Substitutions in a nanobody directed at a DUF1797 family protein

The nanobody covers a largely acidic surface on a DUF1797 family protein from the Terrabacteria group, where a helix bearing exposed hydrophobic side chains lies beside a strand and a short loop. All structures and binding effects described here are computed, and none is measured.

Target sequence: MDKSELSAILKRLEAMRTTEATEVQSRRFEKEGVQRGQVAYDPATSTYTLQEFNPDQTFEFDNIDLVAIELYDLLTDN

Starting nanobody: AVQLQASGGGFVQPGGSLRLSCAASGFTVIDYYMGWFRQAPGKEREFVSAITSKNGNTYYADSVKGRFTISRDNSKNTVYLQMNSLRAEDTATYYCAAADRSRGFRRADFYWGQGTQVTVSS

Numbering is sequential along each chain and follows no antibody scheme. Initially, the binder's CDR1 and CDR2 loops meet the target helix around I69, E70 and D73, while CDR3 lies along target F59 to D62. Each design is compared with the reference, the best design so far, beginning with the starting nanobody.

When introduced into this binder, Y59Q+R107Y improves predicted binding and becomes the reference. In CDR2, glutamine keeps the hydrogen bond to target D65 but gives up contact with L6. In CDR3, tyrosine retains the backbone hydrogen bond to target D62 and trades a salt bridge there for packing and a hydrogen bond with N63. Either substitution could be responsible.

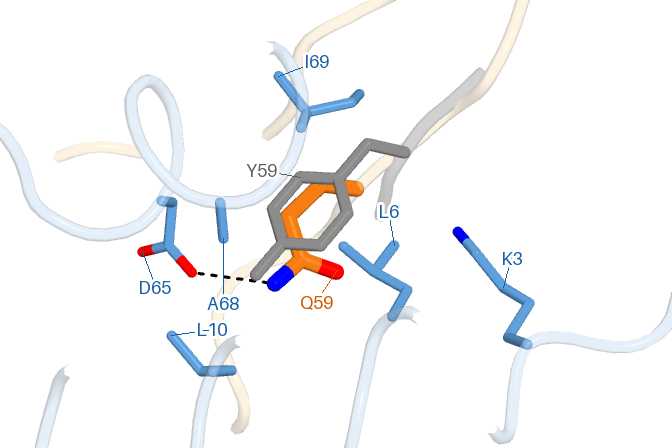
Y59Q near target L6, D65 and I69, with the old side chain gray, the new one orange and target residues blue. In every panel, a dashed line is a polar contact in that particular model; the text follows the consensus of the predictions, so the two can differ.

Consider Q59R+F105W, which is predicted to hurt binding severely. In the reference, binder Q59 hydrogen-bonds to target D65, and F105 of CDR3 rests against target F59 and F61. Both replacements are larger and may fit poorly, but the complex cannot be modelled reliably enough to tell.

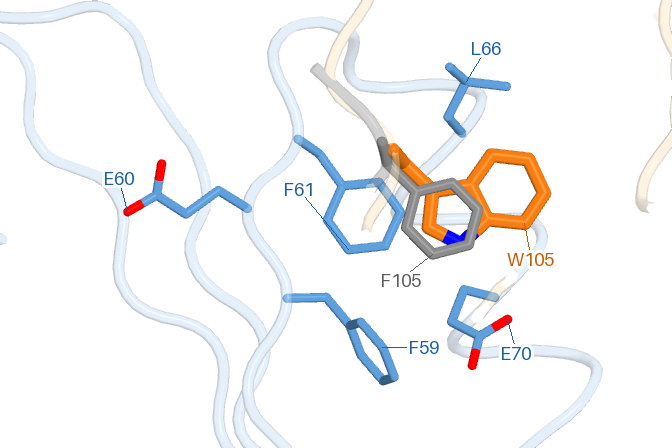
F105W beside target F59, E60 and F61.

N57T+A108E is a predicted gain for binding and is carried forward. Threonine in CDR2 preserves the contact with target Y72 and the hydrogen bond to D73, and adds packing against M1 and I69, plausibly because it offers a methyl group alongside its hydroxyl. CDR3 position 108 makes no lasting target contact before or after, although its contribution cannot be excluded.

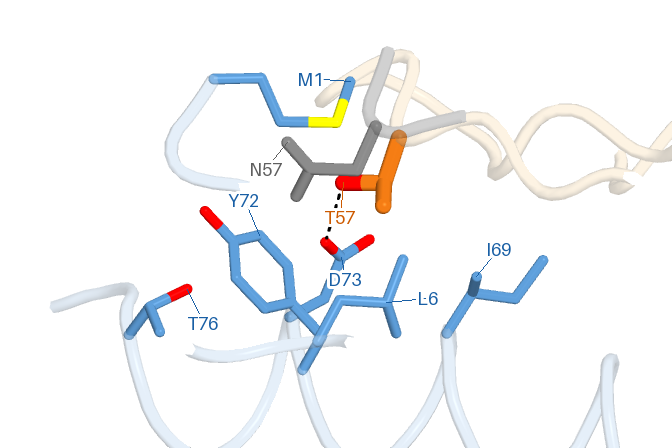
N57T among target M1, I69, Y72 and D73.

Introducing Y33L improves computed binding, giving a new reference. This CDR1 position loses its hydrogen bond to target E70 but now packs against L66 as well as I69 and E70. Binder F47 also gains contact with target L66, and binder F105 with target E70. A compact aliphatic side chain seems to suit this hydrophobic part of the helix.

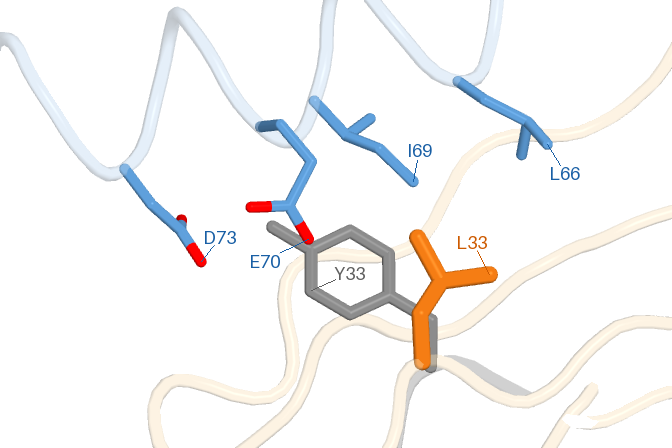
Y33L facing target L66, I69 and E70.

Next is L33M, which leaves predicted binding about the same. Methionine touches the same target residues, L66, I69 and E70, suggesting that either hydrophobic side chain serves. The reference keeps leucine.

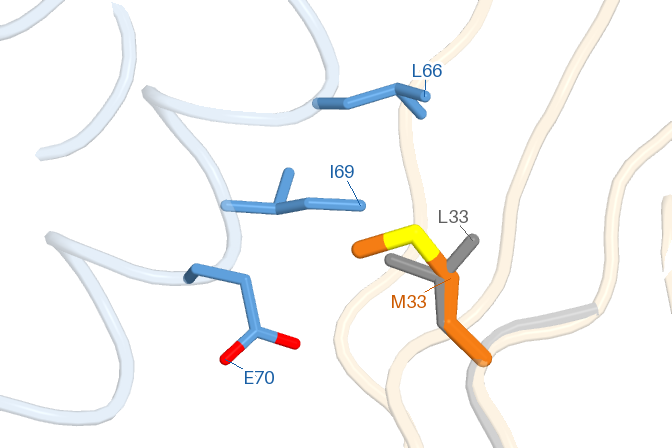
L33M facing target L66, I69 and E70.

A50M+T58V, both in CDR2, is a loss for modelled binding and is set aside. Methionine packs against target L66, which alanine only grazes, while valine, like threonine, hardly reaches the target. Binder L33 loses contact with target E70, so the added bulk may disturb neighbouring packing.

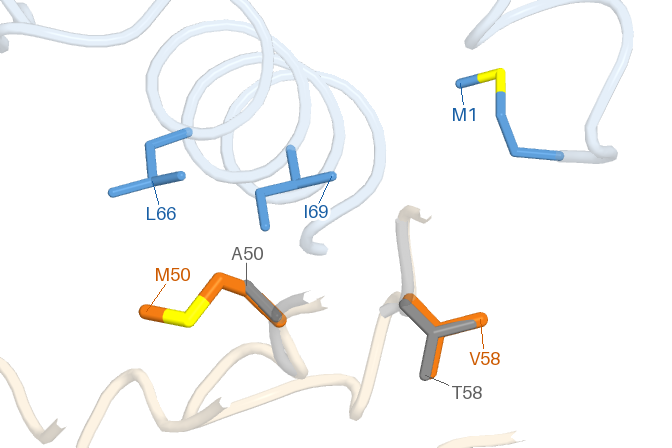
A50M+T58V near target M1, L66 and I69.

Introduced alone, A50V impairs predicted binding, and alanine stays. Valine makes fuller contact with target L66 and I69, but binder F47 loses target N63, and binder Q59 exchanges its packing and hydrogen bond with target D65 for contact with L6. Even modest enlargement at position 50 appears to shift the surrounding interface.

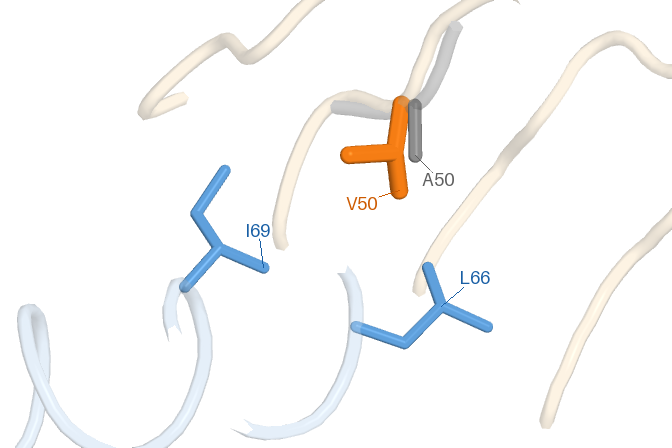
A50V beside target L66 and I69.

Consider T58Y, which is expected to help binding and enters the reference. Where threonine only skims the surface, tyrosine packs against target M1 and K3, its long aromatic side chain apparently extending the interface to the target's amino terminus. The gain comes even though binder Q59 loses its hydrogen bond to target D65 and its contact with I69.

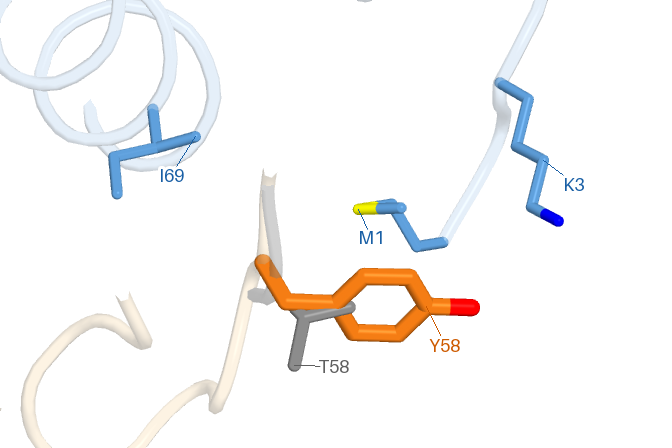
T58Y near target M1, K3 and I69.

Q59W+F105I is a large loss for predicted binding. Glutamine touches only target D65, whereas tryptophan hydrogen-bonds to it and also reaches K3, L6, L10 and I69. Isoleucine keeps the contacts with target F59, E60 and F61 but loses E70. Elsewhere, binder L33 leaves target I69, and binder N55 loses its hydrogen bond to target D77. The new contacts may come at the expense of better ones, and neither substitution is kept.

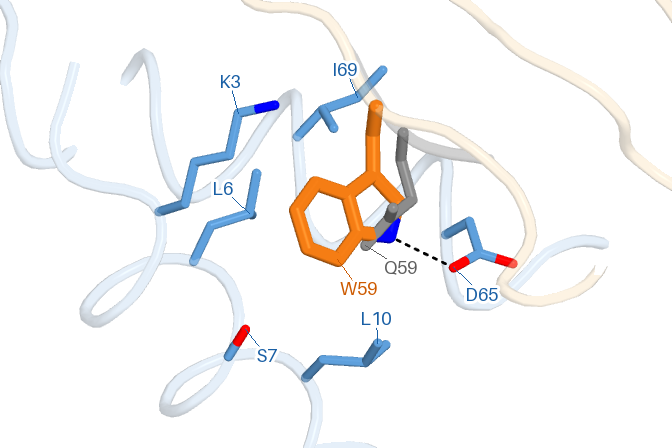
Q59W among target K3, L6, L10, D65 and I69.

When placed in the reference, A50F+Y58I greatly impairs computed binding and is dropped. Phenylalanine packs against target N63, L66 and I69, while binder L33 loses target I69 and E70, again suggesting crowding at position 50. Isoleucine also gives up tyrosine's packing on target M1 and K3, so the cost may be shared.

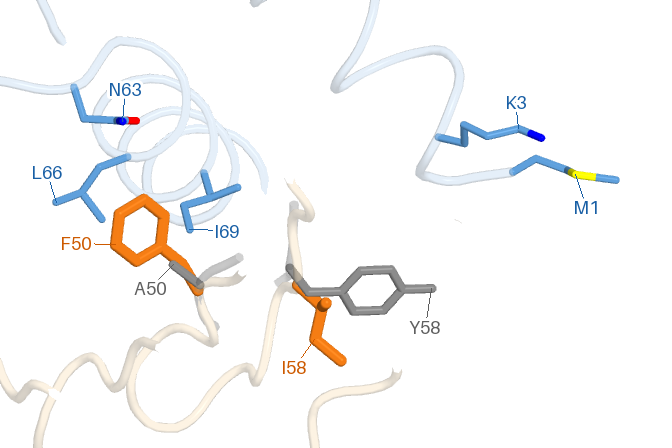
A50F+Y58I near target M1, K3, N63, L66 and I69.

Turning to Y107K, predicted binding is essentially unchanged, and tyrosine stays. Lysine keeps the backbone hydrogen bond to target D62 and replaces packing on D62 and N63 with a salt bridge to D62. Binder R106 loses its own bridge to that aspartate, so one charge pair may simply replace another.

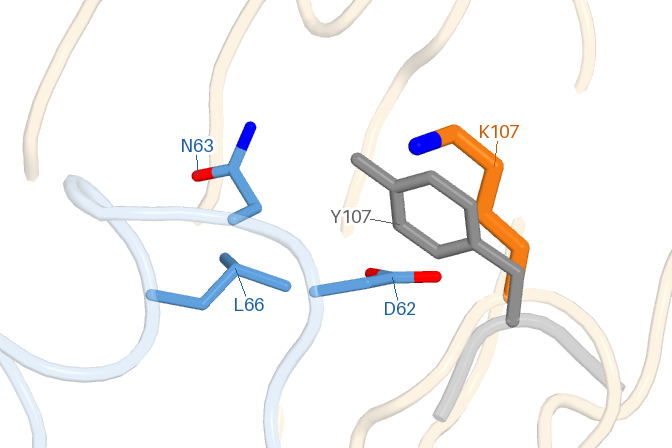
Y107K beside target D62 and N63.

T57S+Q59Y is a large loss for modelled binding and is not retained. Serine keeps the hydrogen bond to target D73 but loses M1, while tyrosine adds packing on target L6, L10 and I69 and a hydrogen bond to D65. As in the design containing Q59W, binder L33 loses target I69 and binder N55 loses target D77.

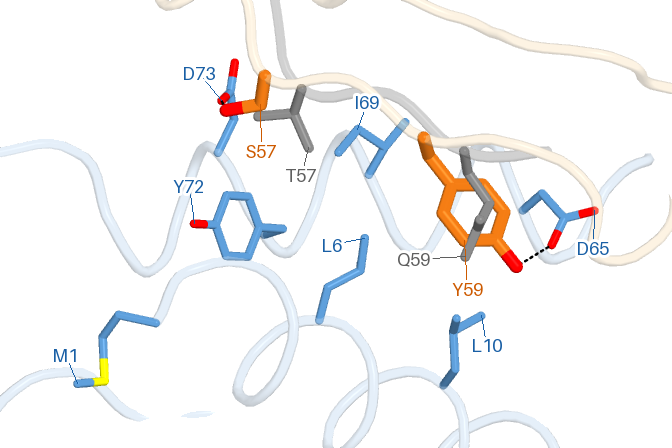
T57S+Q59Y near target M1, L6, L10, D65, I69 and D73.

Introducing Y58M+Y107R impairs predicted binding, so both tyrosines remain. Methionine only brushes the target, forfeiting the packing on M1 and K3. Arginine, like lysine, takes the salt bridge to target D62 from binder R106. Because that exchange is tolerated with lysine, position 58 is the likelier cause, though it is not isolated.

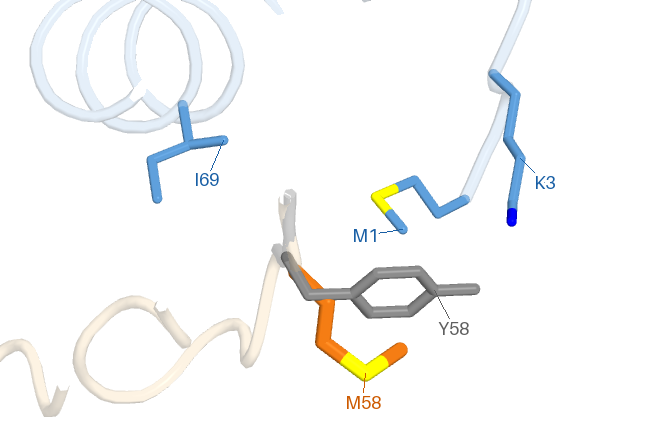
Y58M near target M1, K3 and I69.

Next is S53M+T57V in CDR2, which is expected to hurt binding and is set aside. Methionine lacks even serine's marginal contact with target D73. Valine preserves threonine's packing but has no hydroxyl to bond with that aspartate. Binder T52 also loses its hydrogen bond to target D73, and a new one from binder N55 apparently fails to compensate.

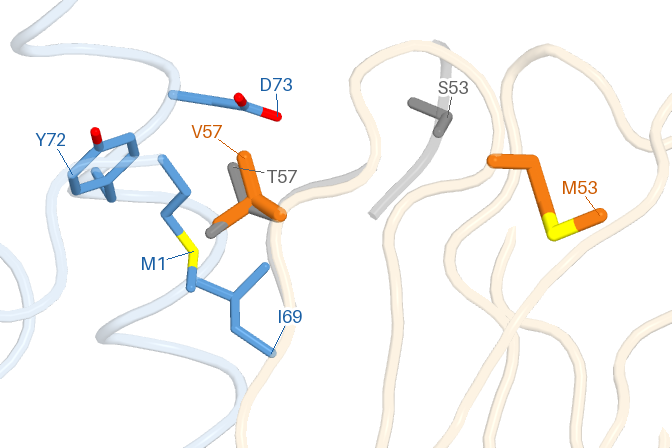
S53M+T57V near target M1, I69, Y72 and D73.

Q59Y alone is a large loss for computed binding, and glutamine stays. Restoring the starting tyrosine adds contacts with target L6, L10 and I69, yet binder Y58 loses target K3 and binder N55 loses its hydrogen bond to target D77. This isolates position 59 and suggests that a bulky ring there unsettles the rest of CDR2.

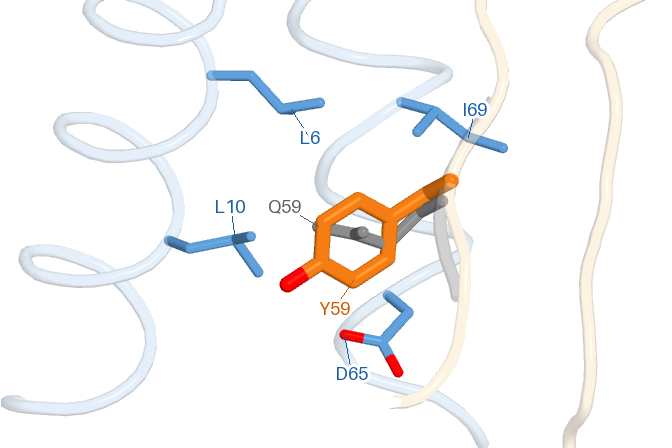
Q59Y among target L6, L10, D65 and I69.

When introduced together, the substitutions T52L+R106H greatly impair predicted binding, and neither is kept. Leucine in CDR2 still packs against target I69 and D73 but cannot supply threonine's hydrogen bond to D73. Histidine in CDR3 hydrogen-bonds to target E60 and D62 but lacks arginine's salt bridges. Both changes plausibly weaken the match to an acidic surface, in unknown proportions.

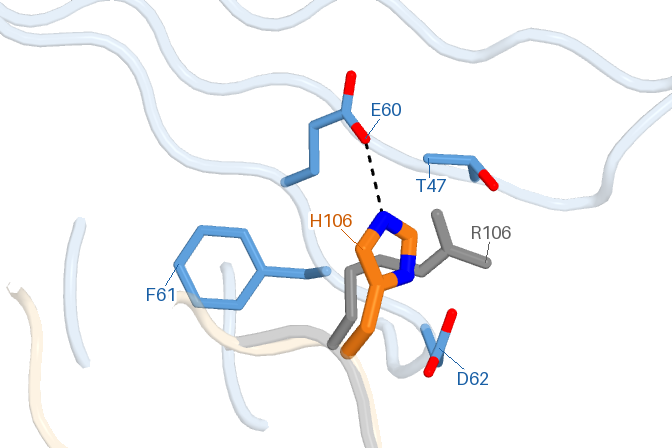
R106H beside target T47, E60, F61 and D62.

The best design overall carries Y33L+N57T+T58Y+Y59Q+R107Y+A108E and is predicted to bind far better than the starting nanobody.

Final sequence: AVQLQASGGGFVQPGGSLRLSCAASGFTVIDYLMGWFRQAPGKEREFVSAITSKNGTYQYADSVKGRFTISRDNSKNTVYLQMNSLRAEDTATYYCAAADRSRGFRYEDFYWGQGTQVTVSS

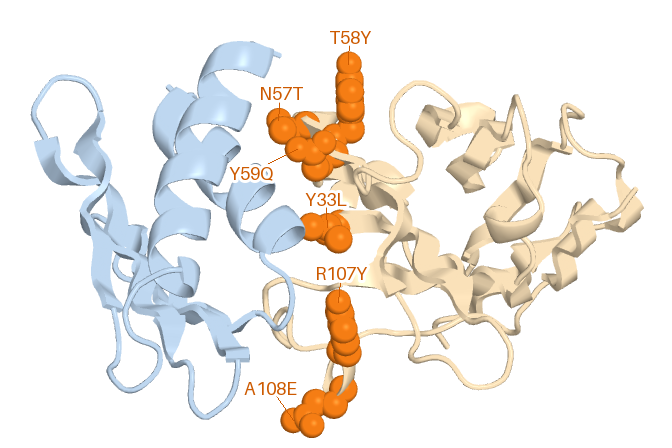
The final complex, with the target pale blue, the binder pale orange and side chains that differ from the start shown as orange spheres.

The predictions favor a binder that covers target L66 and I69 with well-fitted hydrophobic groups and meets the surrounding acids with hydroxyls and positive charges. On the binder, this means leucine or methionine at 33, supported by F47 and F110, threonines at 52 and 57 to hydrogen-bond with target D73, and tyrosine at 58 to reach target M1 and K3. In CDR3, the favored design retains R101 against target E52 and E70, F105 against target F59 and F61, and R106 against target E60 and D62, although none of these three is varied alone. Binder position 107 accepts tyrosine or lysine.

The predictions also favor keeping alanine at binder position 50 and glutamine at 59. They argue against enlarging the former, placing an aromatic ring at the latter, or removing polar partners of the target's acids. On this surface, extra contacts at one position often accompany lost contacts nearby and weaker predicted binding.